# A helical minibinder against a Bradyrhizobium PAS domain

The surface this binder covers has three parts: a face of β-strands rich in nonpolar side chains, the helices beside it, and an N-terminal loop. It belongs to a PAS domain-containing protein from Bradyrhizobium.

Target sequence: MAASGGDIPIPSQSRQGTPGLFARSLRNSYRHPEMRQALRVFGMDQHAIIIANADGVIQLWSAGAVSLFGHDAANAVGRKLDLVIPQEFRDLHWKGFGHAMKMAAVNGEGAFFDIPGLCNGEVRTLRGQLHVLRDEGKAAIGAMAIFTPKGA

Starting binder, a minibinder of 92 residues: MSERERALEERAYRALLELADRSPRLGRRYIRVFPLFAGPEAAYAFVEFLGGLPERLQEQVLDILEEYQEDLRREFRRLRRRARRRRRRRRR

In silico complex, binder last:
Amino acid sequence: MAASGGDIPIPSQSRQGTPGLFARSLRNSYRHPEMRQALRVFGMDQHAIIIANADGVIQLWSAGAVSLFGHDAANAVGRKLDLVIPQEFRDLHWKGFGHAMKMAAVNGEGAFFDIPGLCNGEVRTLRGQLHVLRDEGKAAIGAMAIFTPKGA
Amino acid sequence: MSERERALEERAYRALLELADRSPRLGRRYIRVFPLFAGPEAAYAFVEFLGGLPERLQEQVLDILEEYQEDLRREFRRLRRRARRRRRRRRR
């Protein structure tokens, strides 16, 4: 069954160069010209990808989130989403977040929208998408957000 | 490339190989969205985080990221078409 097309063979003995060659090939494969061009054209040169659990505690904080919001991943993971929310919008955010987790739904899920974000102490308009993450029973177990600067 | 960057690439590579061993289709999908994370540190953290989740949740996250990439491609094509139409109108 080693010849089946569904599995990636793993060498029985890995040579020193194999991991380095695959990692280099992997890096080259991810450098898509079309994607880079799109990011430059739209001014979307950073991707802030954030995953939070149902309590709004940050679980994943991408390199784009470090650049956009100004917090290292080591400091952001384990903290609440307040990090990215201007003070005057936090109560509204937590009401909406709590409702989205309770209903396992959010209006405009996956659509782009404008939202204020707290970036290095300054409020900026961001372009974002929000997604609810659901278990097999369709209950909300968290949320994922993707943000980029609007017109940076 | 620095020794630190090389070490991070090796860790990301090992994590991706382990993930691909469990599910080759997921491994290929991770490769497709990898550019969104803009470097080996973020890519390693992404693969390690998701690799610890149930496969169904990994698929949800990958579905979202793949749709985001397609949305970016569509926006790029729209912008290019508008620019061409504006140039044609200005010539008339």

All structures and binding effects here are computed, and none has been measured. Each round makes replacements in the binder and compares the result with the working design, the best one so far.

## The target's helices and N-terminal loop

Problem 1. Binder Phe34, in helix 2, rests on target Tyr30, while Pro40, in helix 3, has no steady partner. What follows from Phe34 to Leu with Pro40 to Glu?

Solution. The pair is predicted to improve binding greatly and becomes the working design. The binder shifts: Leu34 packs on target Leu26 and hydrogen-bonds through its backbone to Tyr30, while Glu40 lies against Tyr30 and Arg27, forming a salt bridge with the latter. Nonpolar fit and charge pairing may both contribute.

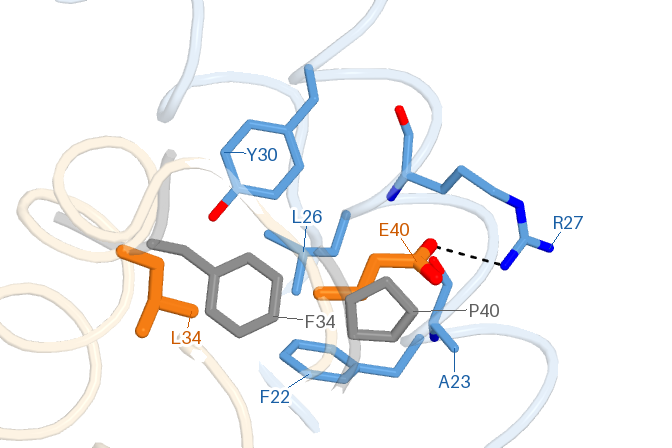
Phe34 to Leu and Pro40 to Glu near target Leu26, Arg27 and Tyr30, with old side chains gray, new ones orange and target residues blue. Throughout, dashed lines are the polar contacts of just the one model drawn; the text follows the consensus of the predictions, so the two can differ.

Problem 2. Binder Pro35 grazes target Tyr30 and Met35, among others, and Arg73, in helix 4, touches target Met1. How do Pro35 to Leu and Arg73 to His fare?

Solution. They are predicted to impair binding and are dropped. Leu35 reaches target Tyr30 and His73 reaches Phe42, but binder Phe37 leaves target Leu60 and Ser62. Removing the rigid proline may reposition helix 2.

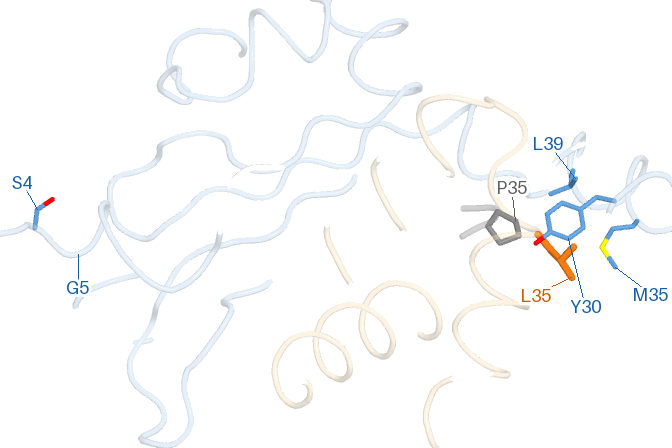
Pro35 to Leu beside target Tyr30, Met35 and Leu39.

Problem 3. In helix 1, binder Leu16 contacts target Pro11 and Phe22; in helix 4, Leu72 brushes target Phe42, Met44 and His47. What do Leu16 to Phe and Leu72 to Lys do?

Solution. Together they are predicted to improve binding, and both join the working design. Phe16 adds target Ile10 to its partners, and Lys72 lies on target Phe42. As the pose shifts, binder Glu9 settles against target Gly20 and Phe22, hydrogen-bonding to the Phe22 backbone. The larger ring plausibly fills this nonpolar patch better, though its share of the gain is unknown.

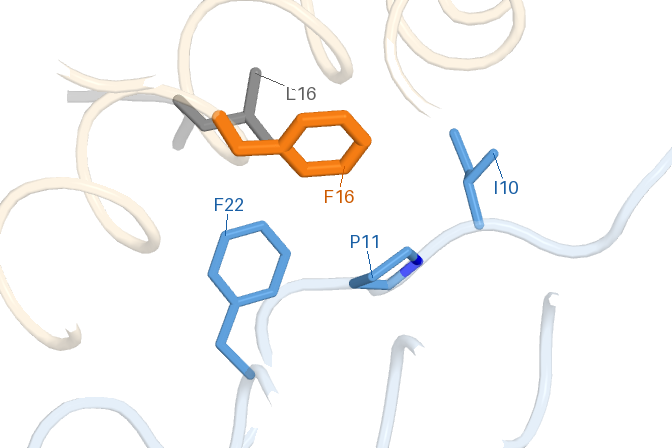
Leu16 to Phe with target Ile10, Pro11 and Phe22.

## Helix 4 and the rim of the site

Problem 4. Binder Tyr13 packs on target Pro11, Leu21 and Phe22 and hydrogen-bonds to the Ser12 backbone. Asp71, in helix 4, skims target Phe112. What comes of Tyr13 to Phe with Asp71 to Trp?

Solution. This combination is predicted to impair binding and is set aside. Trp71 packs on target Phe112, but Phe13 keeps only Phe22, and binder Glu9 loses its hold on target Gly20 and Phe22. The tyrosine hydroxyl may help secure the target's loop.

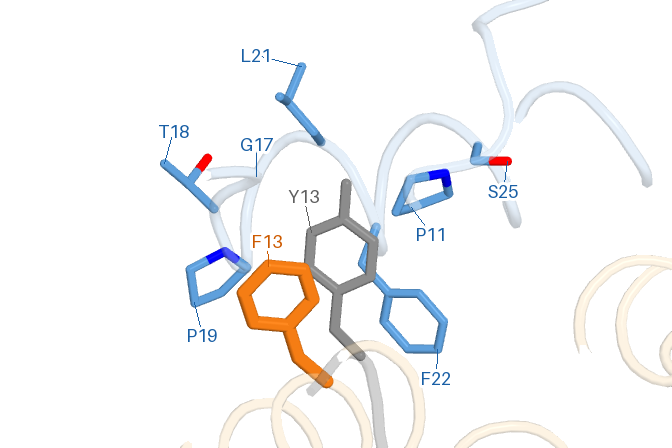
Tyr13 to Phe near target Pro11, Leu21 and Phe22.

Problem 5. Binder Ala43, in helix 3, has no lasting target contact, and Asp71 only skims target Phe112. How does Ala43 to Ile fare with Asp71 to Trp?

Solution. The pair is predicted to impair binding severely, so the working design stands. Ile43 meets target Phe22 and Trp71 meets Phe112, yet the binder moves and its Glu9 contacts slip. Extra bulk may crowd helix 1 around target Phe22.

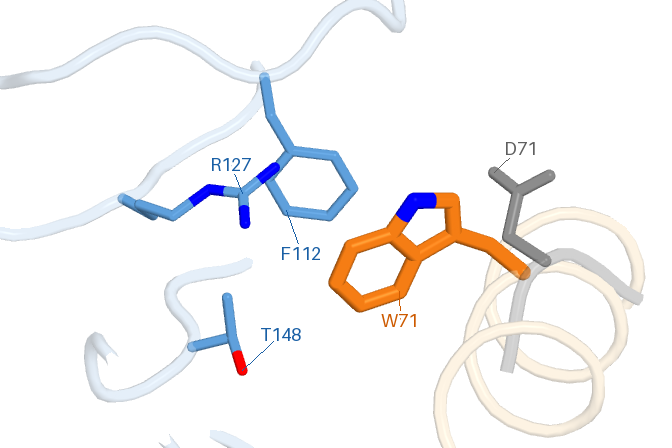
Asp71 to Trp beside target Phe112, Arg127 and Thr148.

Problem 6. Further along helix 4, binder Phe76 rests on target Val41. What if Phe76 to Arg accompanies Asp71 to Trp, at the position beside target Phe112?

Solution. The change is predicted to impair binding and is not kept. Arg76 forms a salt bridge with target Asp45 and Trp71 packs on Phe112, while binder Glu9 again loses contacts. An exposed charge pair may be poor compensation for nonpolar packing.

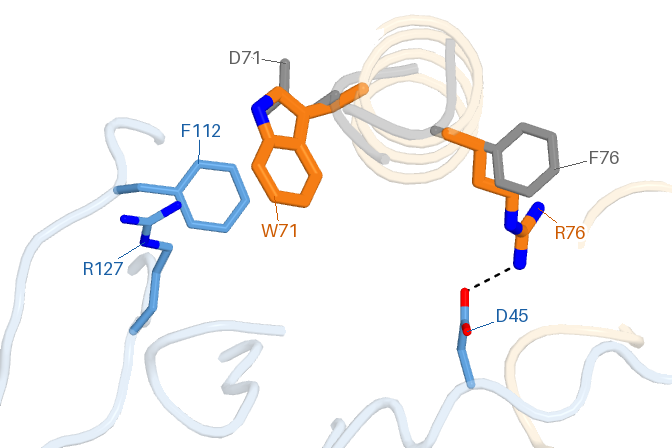
Phe76 to Arg and Asp71 to Trp near target Asp45, Phe112 and Arg127, with the old binder laid onto the new pose.

Problem 7. Binder Arg86, near the end of helix 4, has no steady partner. What does Arg86 to Phe do alongside Phe76 to Arg, at the position on target Val41?

Solution. This pairing too is predicted to impair binding and is discarded. Phe86 finds no partner, and Arg76 again bridges to target Asp45. The repeated result casts suspicion on Arg76, although it is never tested alone.

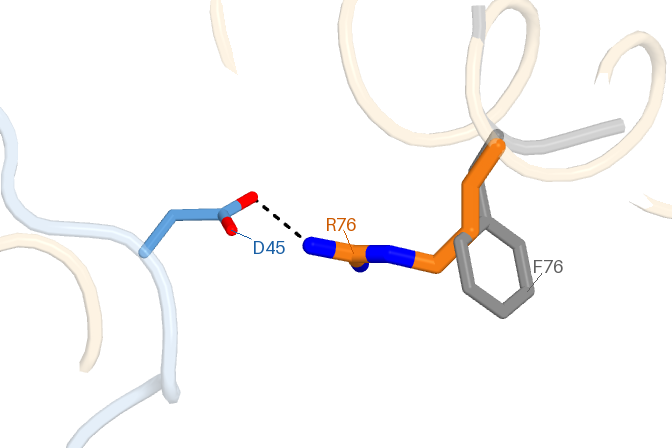
Phe76 to Arg near target Asp45, with the old binder laid onto the new pose.

Problem 8. Binder Ile31, in helix 2, packs on target Met35, and Asp71 lies loosely by target Phe112. What results from Ile31 to Ala and Asp71 to Arg?

Solution. These replacements are predicted to impair binding, and neither stays. Arg71 packs on target Phe112 and hydrogen-bonds to the Gly110 backbone, but Ala31 scarcely reaches Met35. The short side chain probably leaves a gap.

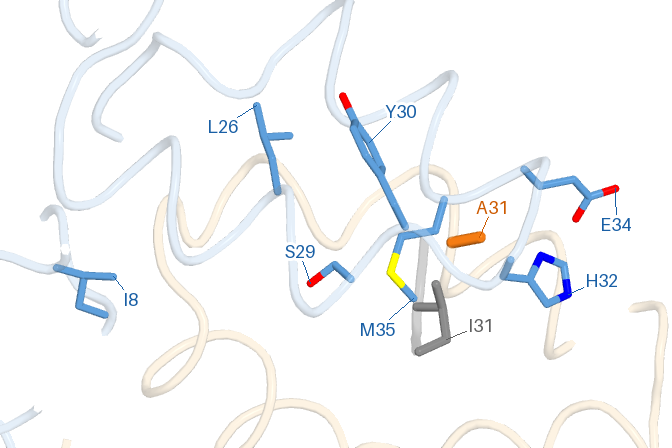
Ile31 to Ala among target Leu26, Tyr30 and Met35.

## Around target Phe22 and the neighboring helices

Problem 9. Binder Phe16 covers target Ile10, Pro11 and Phe22, and Leu17 lies along target Pro11, Ser12, Gln13 and Gln16. What about Phe16 to Leu with Leu17 to Ala?

Solution. Shrinking both is predicted to impair binding, so the larger residues remain. Leu16 loses target Ile10, Ala17 only grazes the loop, and binder Glu9 lets go of target Gly20 and Phe22. The loop seems to need a broad nonpolar surface to lie against.

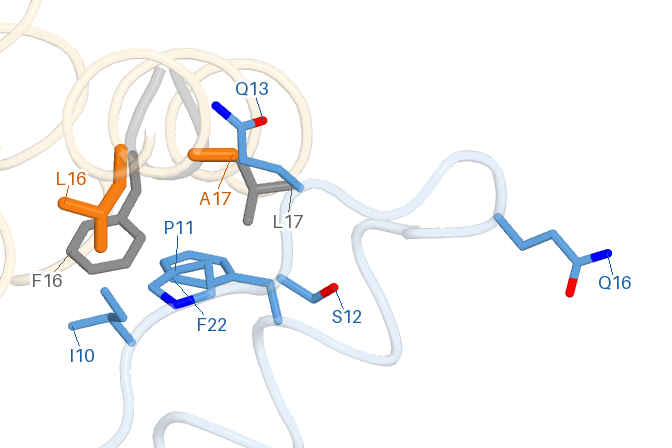
Phe16 to Leu and Leu17 to Ala along target Ile10, Pro11, Ser12, Gln13 and Phe22.

Problem 10. In helix 3, binder Tyr44 touches target Phe22, and Phe46 touches target Leu60. How do Tyr44 to Phe and Phe46 to Ile compare?

Solution. They are predicted to impair binding sharply and are dropped. Both keep their partners, but the pose shifts and binder Glu9 loses hydrogen bonds to the target backbone. The contacts at the replaced positions do not explain so large an effect.

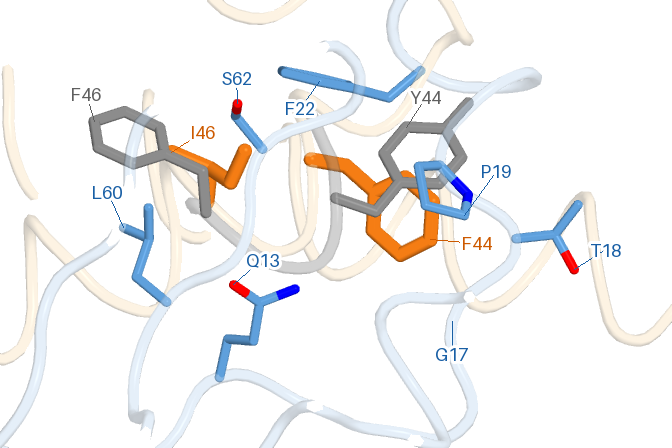
Tyr44 to Phe and Phe46 to Ile near target Pro19, Phe22 and Leu60.

Problem 11. Binder Ala38, in the loop after helix 2, grazes target Ala63, and Tyr44 rests on target Phe22. What follows from Ala38 to Val with Tyr44 to Arg?

Solution. The pair is predicted to impair binding greatly, leaving the working design unchanged. Val38 meets target Gly43 and Arg44 stays on Phe22, but binder Tyr13, Phe16 and Leu17 each lose a partner in the N-terminal loop. Tyrosine, with both ring and hydroxyl, may support this region in a way that neither Phe nor Arg can.

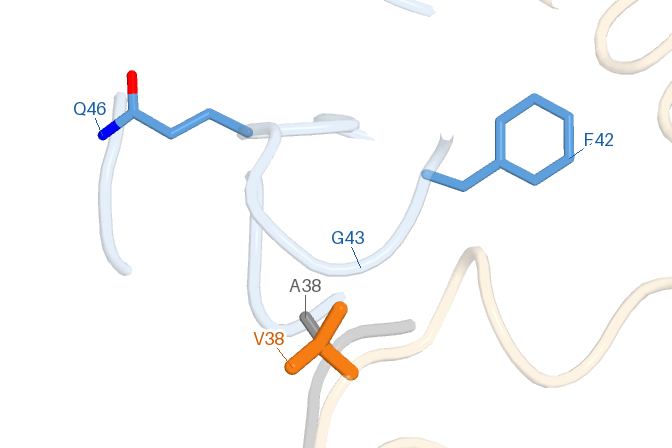
Ala38 to Val beside target Phe42, Gly43 and Gln46.

Problem 12. In helix 2, binder Gly27 lightly touches target Ile10, and Leu34 packs on target Leu26. What do Gly27 to Ile and Leu34 to Met bring?

Solution. They are predicted to impair binding and are not adopted. Ile27 packs on target Ile10, Met34 turns to Tyr30, and binder Glu9 trades its usual contacts for target Ala23 and a salt bridge with Arg27. Like the original Phe34, Met34 favors Tyr30, suggesting that reaching Leu26 matters.

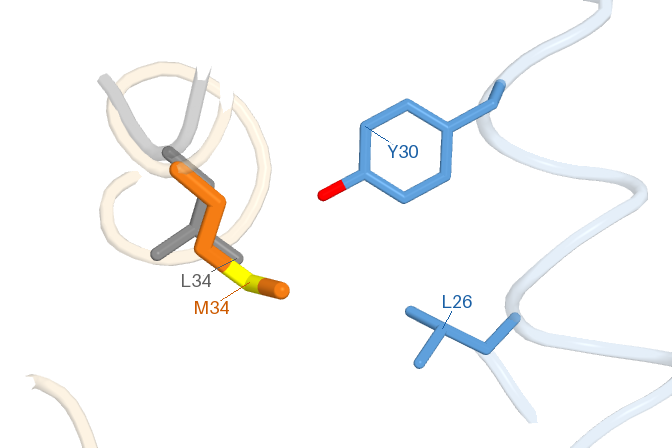
Leu34 to Met with target Leu26 and Tyr30.

## The strand face and its surroundings

Problem 13. Binder Leu57, in helix 4, sits on target Ile141, and Leu34 on target Leu26. How does Leu57 to Phe fare with Leu34 to Met?

Solution. This combination is predicted to impair binding severely and is discarded. Met34 again moves to target Tyr30, while Phe57 contacts both Leu133 and Ile141. The ring may be too bulky for the close fit against the strands, though Met34 could share responsibility.

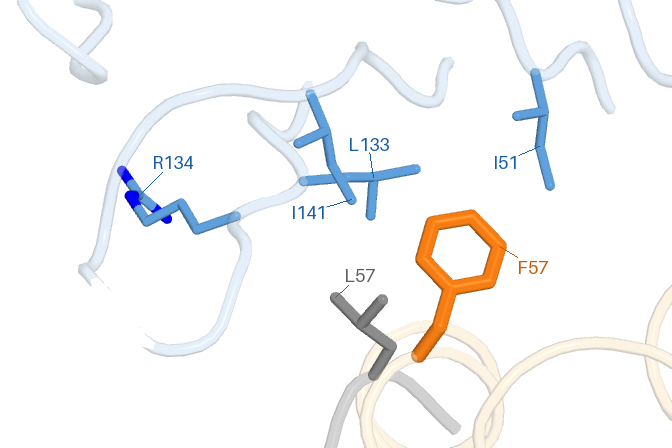
Leu57 to Phe among target Ile51, Leu133 and Ile141.

Problem 14. Binder Ala42, in helix 3, faces target Ala63, and Leu65, in helix 4, packs on target Met144. What happens with Ala42 to Gln and Leu65 to Met?

Solution. Together they are predicted to impair binding markedly, and the working design stays. Both retain their partners, while binder Glu9 loses its hold. Glutamine may be too long for the space by target Ala63, but the contacts leave the cause unclear.

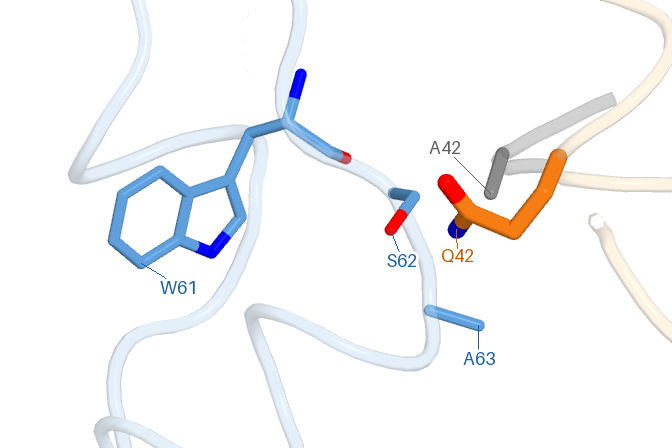
Ala42 to Gln beside target Trp61, Ser62 and Ala63.

Problem 15. Binder Ile31 packs on target Met35, and Gln60, in helix 4, hydrogen-bonds to the backbone of target Arg134. What results from Ile31 to Met and Gln60 to Val?

Solution. The pair is predicted to impair binding greatly and is dropped. The modelled placement is too uncertain to assign new contacts. Valine cannot make glutamine's side-chain hydrogen bond, which is one possible cause.

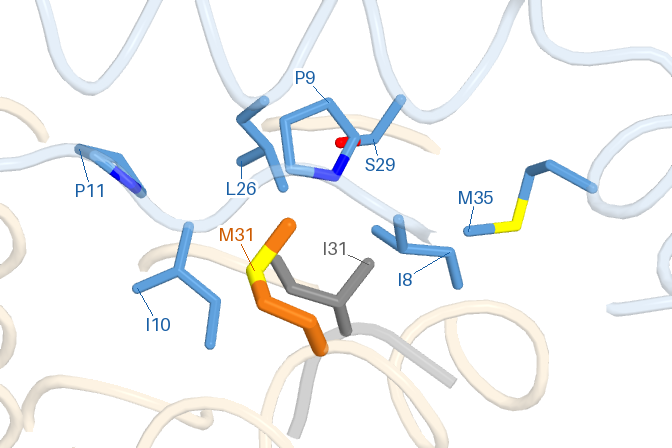
Ile31 to Met near target Ile10, Leu26 and Met35.

## The whole interface

The best design comes from round 3 and carries Leu16 to Phe, Phe34 to Leu, Pro40 to Glu and Leu72 to Lys. It is predicted to improve binding greatly over the start, with a confidently modelled interface.

Final sequence: MSERERALEERAYRAFLELADRSPRLGRRYIRVLPLFAGEEAAYAFVEFLGGLPERLQEQVLDILEEYQEDKRREFRRLRRRARRRRRRRRR

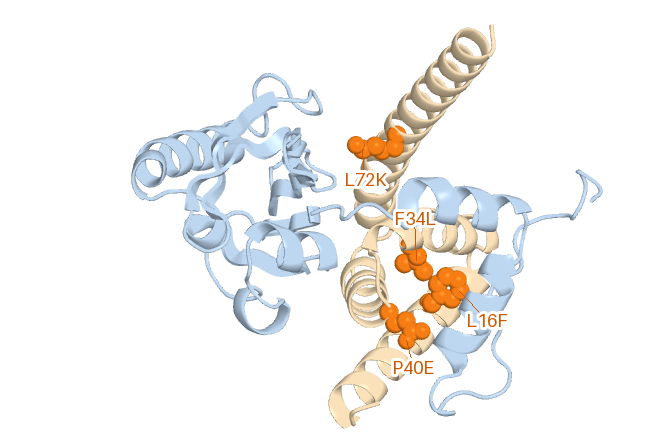
The final complex, with the target pale blue, the binder pale orange and side chains that differ from the start as orange spheres.

Because replacements come in pairs, preferences at single positions are inferences. Around target Phe22 and the N-terminal loop, the predictions favor aromatic binder residues Tyr13, Phe16 and Tyr44, nonpolar Leu17, and Glu9 bonded to the target backbone. Most lower-ranked variants disturb Glu9, even from a distance, so its slipping may be a symptom of a changed fit.

On the target's helices, they favor binder Leu34 against Leu26, Ile31 and Pro35 against Met35, Lys72 against Phe42, and Phe76 against Val41. Glu40 is retained, though its early salt bridge is not among the final steady contacts.

On the strands, nonpolar binder residues Phe37, Phe46, Phe49, Leu57, Val61, Ile64 and Leu65 cover target Ile49, Ile51, Leu60, Ile141 and Met144. Binder Gln60 and Tyr68 add hydrogen bonds to target Arg134 and His47.

The predictions disfavor pairs that enlarge binder Ala38, Ala42, Ala43 or Leu57, shrink Leu17 or Ile31, or remove the tyrosine hydroxyls at 13 and 44. They also give little reason to chase new contacts from binder positions 71 and 76 to target Phe112 and Asp45.